Our target is a DUF4178 domain-containing protein from Alteromonadales. The site lies mostly on strands, where aromatic patches sit among acidic residues and a pair of arginines.

Target sequence: MEELEINGVVPELSGRELKQLIVQEFWYEGVCEEEANVVYLNVGNTWYRLYFDCGIVFWRHDITDFENEHIIKFDETSYKFRDLGNELNIAGSQIISCETEAIENGSKVTFSLNGRSGIVFKCIGDDTSWET

Starting antibody Fv: VH: QVQLQQSDAELVKPGASVKISCKASGYKFKKNEMHWVKQKPEQGLEWIGYIDLVLGFTKYNEKFKGKATLTADKSSSTAYMQLNSLTSEDSAVYFCKMFILNYWGQGTTLTVSS VL: DIVMTQSQKFMSTSLGNRVSVTCKASQNIGNQLAWFQQKPGQSPKTLIYSAKYRQSGVPDRFTGSGSGTDFTLTINNVQSEDLAEYFCQQTYNYPFTFGGGTKLEIK

Predicted structure:
Amino acid sequence: MEELEINGVVPELSGRELKQLIVQEFWYEGVCEEEANVVYLNVGNTWYRLYFDCGIVFWRHDITDFENEHIIKFDETSYKFRDLGNELNIAGSQIISCETEAIENGSKVTFSLNGRSGIVFKCIGDDTSWET
Amino acid sequence: QVQLQQSDAELVKPGASVKISCKASGYKFKKNEMHWVKQKPEQGLEWIGYIDLVLGFTKYNEKFKGKATLTADKSSSTAYMQLNSLTSEDSAVYFCKMFILNYWGQGTTLTVSS
Amino acid sequence: DIVMTQSQKFMSTSLGNRVSVTCKASQNIGNQLAWFQQKPGQSPKTLIYSAKYRQSGVPDRFTGSGSGTDFTLTINNVQSEDLAEYFCQQTYNYPFTFGGGTKLEIK
Repeated sequence: MEELEINGVVPELSGRELKQLIVQEFWYEGVCEEEANVVYLNVGNTWYRLYFDCGIVFWRHDITDFENEHIIKFDETSYKFRDLGNELNIAGSQIISCETEAIENGSKVTFSLNGRSGIVFKCIGDDTSWET
Repeated sequence: QVQLQQSDAELVKPGASVKISCKASGYKFKKNEMHWVKQKPEQGLEWIGYIDLVLGFTKYNEKFKGKATLTADKSSSTAYMQLNSLTSEDSAVYFCKMFILNYWGQGTTLTVSS
Repeated sequence: DIVMTQSQKFMSTSLGNRVSVTCKASQNIGNQLAWFQQKPGQSPKTLIYSAKYRQSGVPDRFTGSGSGTDFTLTINNVQSEDLAEYFCQQTYNYPFTFGGGTKLEIK
């Protein structure tokens, strides 16, 4: 079993409302290379960043304002933001648990939601994705 | 291989402002934070803050709020730190670093002298 | 702020010996601690992350241990190139504070 590595203060989310869930996709040369490059979640009027890098799961609390999604384009890359909370009809759901686990060649973060399908964010190698 | 190249040493007068740059080259940045660190010979290392290179979210050490302003230019993979209202206490070597990839810039020496 | 204390400001040792540099956090930080080496005139270099993992390219004579509040960097078989200052940094919560440093001299 691979060891789980976390950086930052893991927020206590159980029992709280998931108000918004937004993912940042990373696109390179017209191809989506990371479906869950960064995950942004609003819980109790507080925004958190969740992302995977170099085998580490990062939690950050550094957002003061978060506006509507934008497509950000660079010469070699682009970023796309998706409101998954709205797309999957899970915004407003109560979080039962948020579990972080090591998996083969990566890690995953599982949100279990009251009365709804949960969502899993994972990183395998350098690839990030999500699934319900 | 990522390389962090900082702007040259600065000699400035009290009360002035300075803007130090840190250009990343090599592997393309996806989501990395650029951190800034101050080093004075007698006081060691102090964490100034970081900037998210994509959306520009910043986090500052409270000691440096109002003193330091972090910005980034995504198209050139360059981070900037502006230091305002300089005094002799701001004389130090300033480093940029990437948190995960263990890359440190070469340092920028700032000397504030009347 | 989380205070990181390196109680030994200076240490002196001989080639081939084992030396331990300690770092104490003012509160539980789990394993979210890094160790850096800074040789004279150079930028710092990360040796250890997450308390015990060596960064790529770091010799295996450097080992990190500890969790919670008490952390140790151990240098086995000390070499002349290990003449440096060693800093710890907690990466648990803002601001990400450093220890005061430990200067290692090789006699």

All structures and binding changes here are computed, and none has been checked by experiment. Numbering runs sequentially along each chain. Antibody residues are marked heavy or light; unmarked ones belong to the target. The parent is the best design so far.

## Mutant 1

Combining heavy Glu33Ala, Tyr50Ser and Leu55Gly is predicted to be strongly deleterious. In the parent, heavy Glu33 forms salt bridges with Arg49 and Arg60, heavy Tyr50 hydrogen-bonds to Asp62, and heavy Leu55 rests against Tyr40 and Phe81. Shorter side chains probably forfeit these contacts, but the mutant cannot be placed reliably.

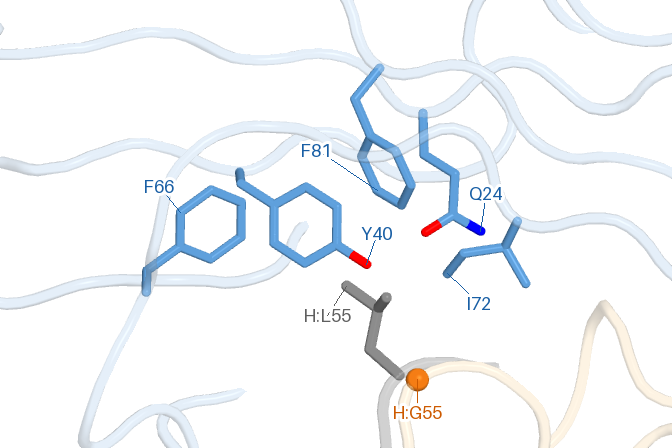
Heavy Leu55Gly overlaid on the parent's pose near Tyr40 and Phe81, with the old side chain gray, the new orange and the target blue. Here and below, any dashes link polar atoms that lie close in one sampled model; the text counts only contacts that most of the models share.

## Mutant 2

Light Tyr92Met is predicted to be beneficial, and becomes the parent. Tyrosine lies against Val9, whereas methionine only grazes Gly8 and Val9, so the local contacts do not explain the gain.

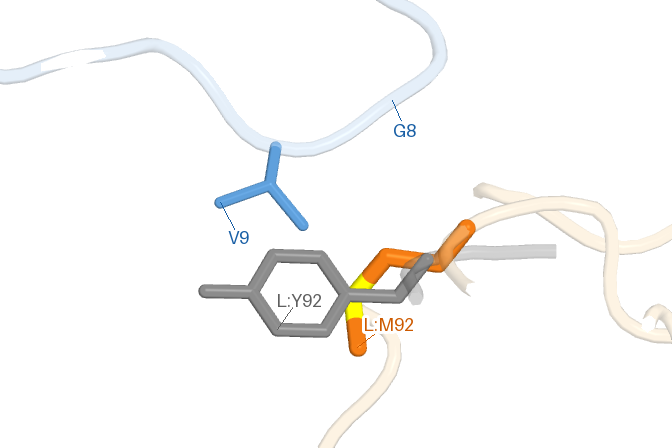
Light Tyr92Met beside Gly8 and Val9.

## Mutant 3

With heavy Phe99Tyr and light Gln32Asn, Thr91Ser and Phe96Tyr, we expect a weaker binder. Light Tyr96 gains a hydrogen bond to Arg60, but heavy Tyr99 largely loses the phenylalanine's packing against Tyr51, Asp53 and Phe58, which may matter more.

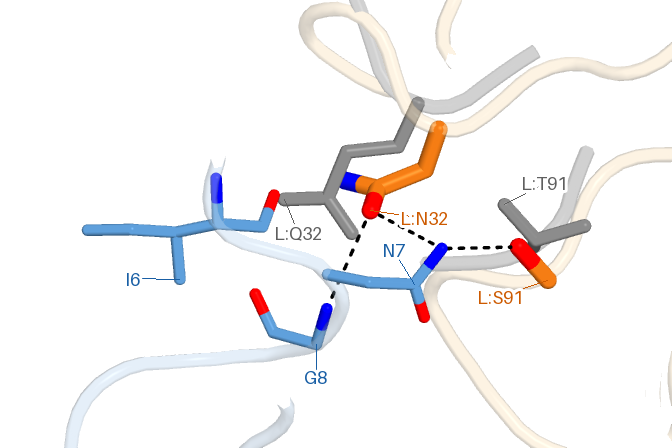
Light Gln32Asn and Thr91Ser around Asn7.

## Mutant 4

Light Tyr53Arg is predicted to be deleterious. Tyrosine hydrogen-bonds to Glu3 and Glu5, while arginine, despite its complementary charge, merely leans on Glu5. The lost bonds are a likely cost.

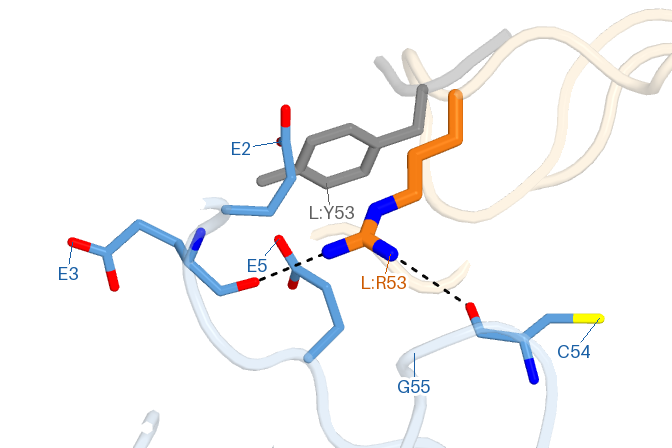
Light Tyr53Arg near Glu3 and Glu5.

## Mutant 5

Light Phe96Lys is expected to be a much weaker binder. A ring that only brushes Arg60 becomes a positive charge beside it, suggesting repulsion.

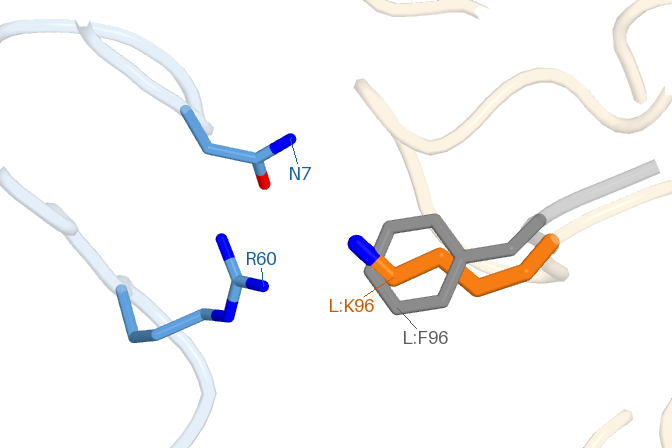
Light Phe96Lys with Asn7 and Arg60.

## Mutant 6

Heavy Leu53Phe, Phe57Val and Phe99Leu with light Tyr49Glu are predicted to be deleterious. Packing thins in several places: heavy Val57 loses Arg49, heavy Leu99 keeps only Phe58, and light Glu49 gives up Ile56. We cannot single out a culprit.

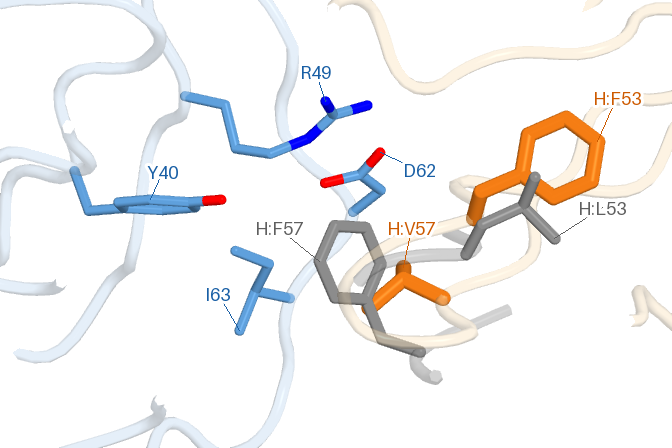
Heavy Phe57Val and Leu53Phe with Arg49, Asp62 and Ile63.

## Mutant 7

Heavy Lys28Tyr, Tyr50Arg, Val54Ala and Phe99Ile are expected to give a far weaker binder. The lysine's salt bridge to Glu33 disappears, and alanine no longer reaches Ile72 or Phe81. Heavy Arg50 pairs with Asp62 but sits near the like-charged Arg49.

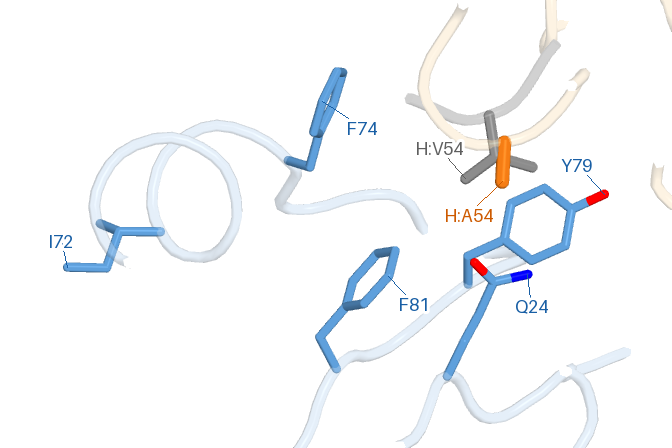
Heavy Val54Ala near Ile72, Tyr79 and Phe81.

## Mutant 8

Heavy Leu55Phe alone is predicted to be strongly deleterious. Leucine nestles among Tyr40, Phe66, Glu69 and Phe81. The ring keeps Phe81 but shifts to Gln24 and Tyr79, and heavy Phe29 loses its backbone bond to Tyr79. The extra bulk may displace neighboring loops.

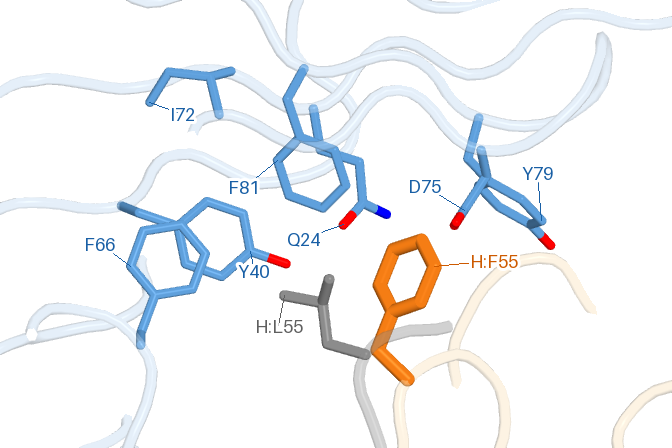
Heavy Leu55Phe among Tyr40, Phe66, Tyr79 and Phe81.

## Mutant 9

For heavy Tyr50Arg, Phe57Gln and Leu101Ile with light Gln32His, the prediction is strongly deleterious. Heavy Arg50 again trades a hydrogen bond to Arg49 for probable repulsion, despite pairing with Asp62. Heavy Gln57 reaches the Asp65 backbone but loses the ring's contacts with Arg49 and Asp62.

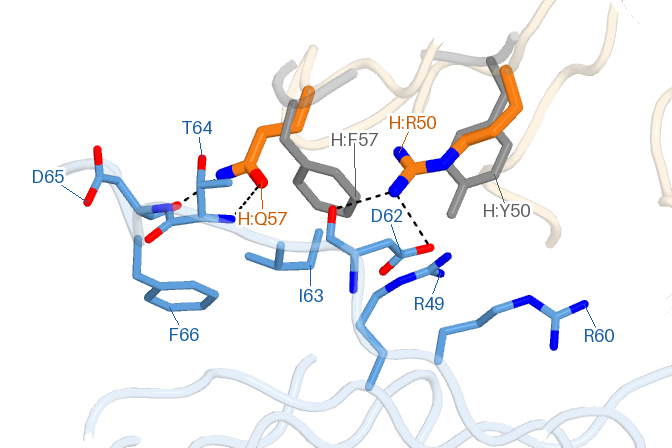
Heavy Phe57Gln and Tyr50Arg near Arg49, Asp62 and Asp65.

## Mutant 10

Heavy Leu53Met is expected to be a weaker binder. Leucine hardly reaches Phe74, and methionine makes no lasting contact. The cost may be indirect, since heavy Val54 and heavy Phe99 both lose some packing.

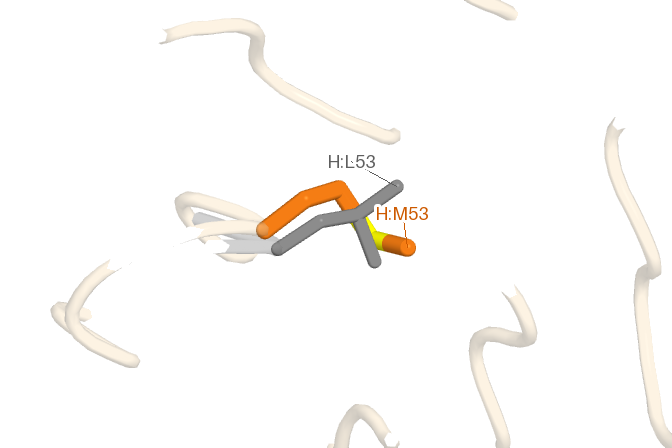
Heavy Leu53Met, with the parent overlaid on the mutant's pose and no target residue close enough to draw.

## Mutant 11

Heavy Phe29Ile with light Gln32Asn, Tyr53Arg and Met92Tyr is predicted to be beneficial, and we carry all four forward. Light Asn32 adds a hydrogen bond to the Ile6 backbone, light Arg53 now forms a salt bridge with Glu5, and the restored light Tyr92 covers Gly8 and Val9. Heavy Ile29 keeps the backbone bond to Tyr79.

Notice that light Arg53 and light Tyr92 each fare worse in the earlier single comparisons. Either context changes their value, or the other mutations outweigh them.

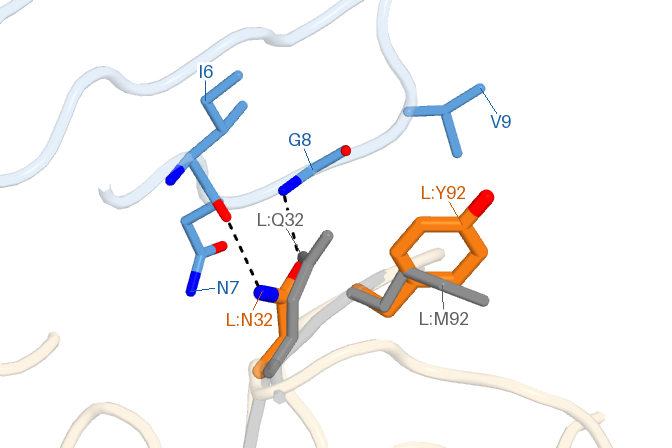
Light Gln32Asn and Met92Tyr along Ile6 to Val9.

## Mutant 12

Heavy Leu55Thr and Ile100Pro with light Thr91Asp are expected to make a stronger binder, which becomes the parent. Where isoleucine meets only Phe58, proline also meets Tyr51 and Asp53, and it may stiffen the loop. Heavy Thr55 keeps just Phe81, while light Asp91 preserves the bonds to Asn7 and Arg60. The gain belongs to the set.

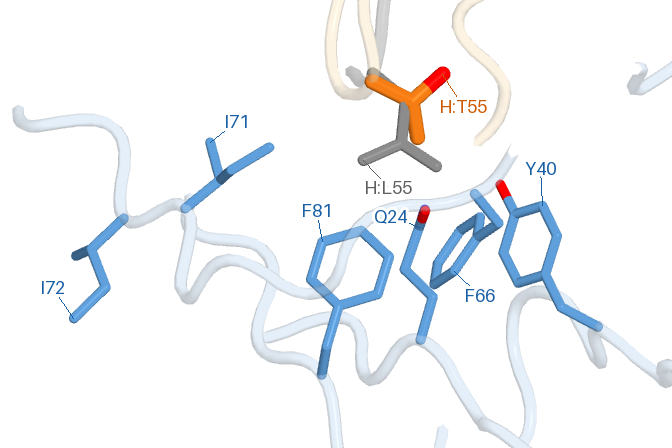
Heavy Leu55Thr near Tyr40, Phe66 and Phe81.

## Mutant 13

Light Tyr49Leu, Arg53Glu and Tyr94Glu are predicted to be deleterious. The salt bridge to Glu5 turns into a meeting of like charges. Also gone are the packing of light Tyr49 against Ile56 and the hydrogen bonds from light Tyr94 to Arg60 and Asp62.

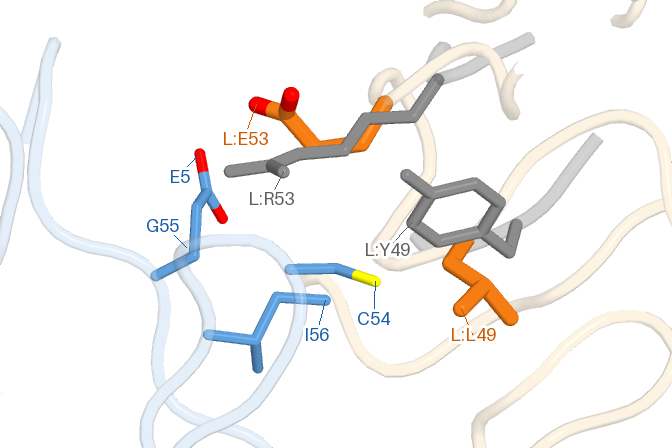
Light Arg53Glu and Tyr49Leu near Glu5 and Ile56.

## Mutant 14

From heavy Val54Asp, Phe99Asp and Pro100Tyr we expect a weaker binder. Heavy Asp54 loses Phe81 and heavy Asp99 loses Phe58, plausibly because carboxylates suit aromatic surfaces poorly. Heavy Tyr100 gains Asn7 and Ile56 but leaves Tyr51 and Asp53.

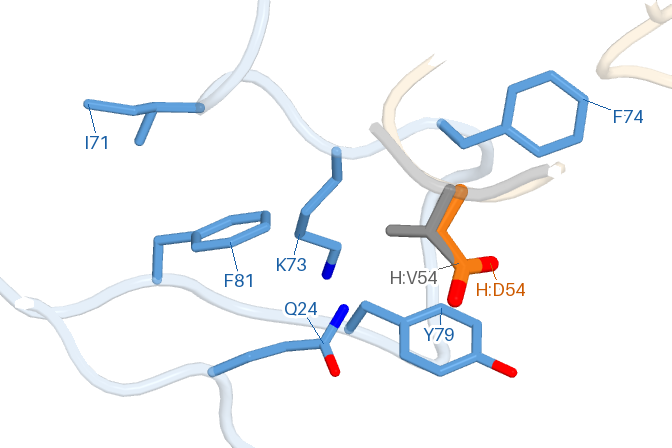
Heavy Val54Asp beside Tyr79 and Phe81.

## Mutant 15

Heavy Tyr50Thr with light Asp91Arg and Tyr94Asp is predicted to be deleterious. Removing both tyrosines strips away their hydrogen bonds to the cluster of Arg49, Arg60 and Asp62. Light Arg91 loses Asn7 and brings positive charge near Arg60.

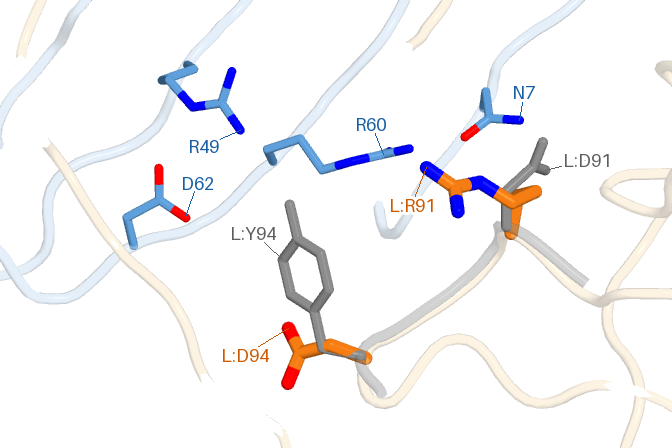
Light Asp91Arg and Tyr94Asp with Asn7, Arg60 and Asp62.

## Mutant 16

Light Tyr92Asn is predicted to be neutral, so the parent stays. Packing against Gly8 and Val9 gives way to hydrogen bonds with Arg60 and the Gly8 backbone, apparently an even exchange.

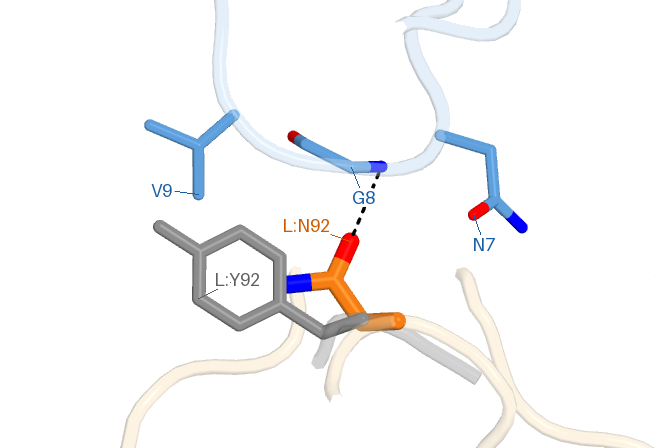
Light Tyr92Asn beside Gly8 and Val9.

## What this target wants

The best design is mutant 12, expected to be a far stronger binder than the start. It carries heavy Phe29Ile, Leu55Thr and Ile100Pro, and light Gln32Asn, Tyr53Arg and Thr91Asp.

Final sequence: VH: QVQLQQSDAELVKPGASVKISCKASGYKIKKNEMHWVKQKPEQGLEWIGYIDLVTGFTKYNEKFKGKATLTADKSSSTAYMQLNSLTSEDSAVYFCKMFPLNYWGQGTTLTVSS VL: DIVMTQSQKFMSTSLGNRVSVTCKASQNIGNNLAWFQQKPGQSPKTLIYSAKRRQSGVPDRFTGSGSGTDFTLTINNVQSEDLAEYFCQQDYNYPFTFGGGTKLEIK

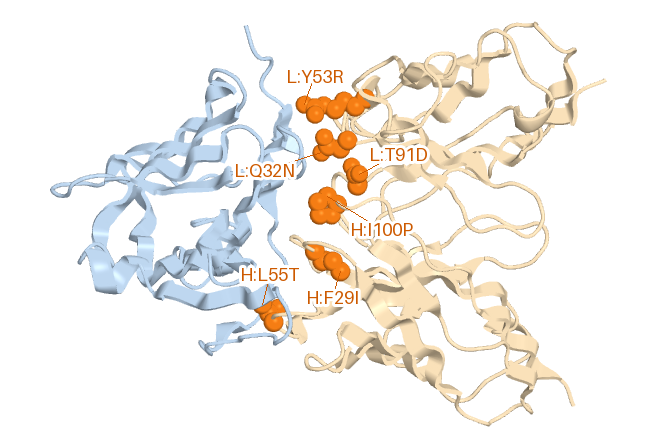
The final complex, target pale blue and antibody pale orange, with side chains changed from the start as orange spheres.

At the charged cluster of Arg49, Arg60 and Asp62, the predictions favor heavy Glu33 and tyrosines at heavy 50 and light 94, whose hydroxyls can bond to either charge. On the aromatic patches they favor nonpolar side chains: heavy Val54 against Tyr79 and Phe81, and heavy Phe99 and heavy Pro100 against Phe58.

Around these, the preferred design has lysines at heavy 28 and 30 facing Glu33 and Glu34, short polar residues at light 32 and 91 near Asn7, and light Tyr49 on Ile56. Light 53 appears to need a side chain that actually bonds to Glu5, while light 92 accepts varied chemistry. Much of this is inferred from combined mutations.

The predictions argue against new positive charge near Arg49 or Arg60, acids facing Glu5 or the aromatic patches, and a bulky ring at heavy 55.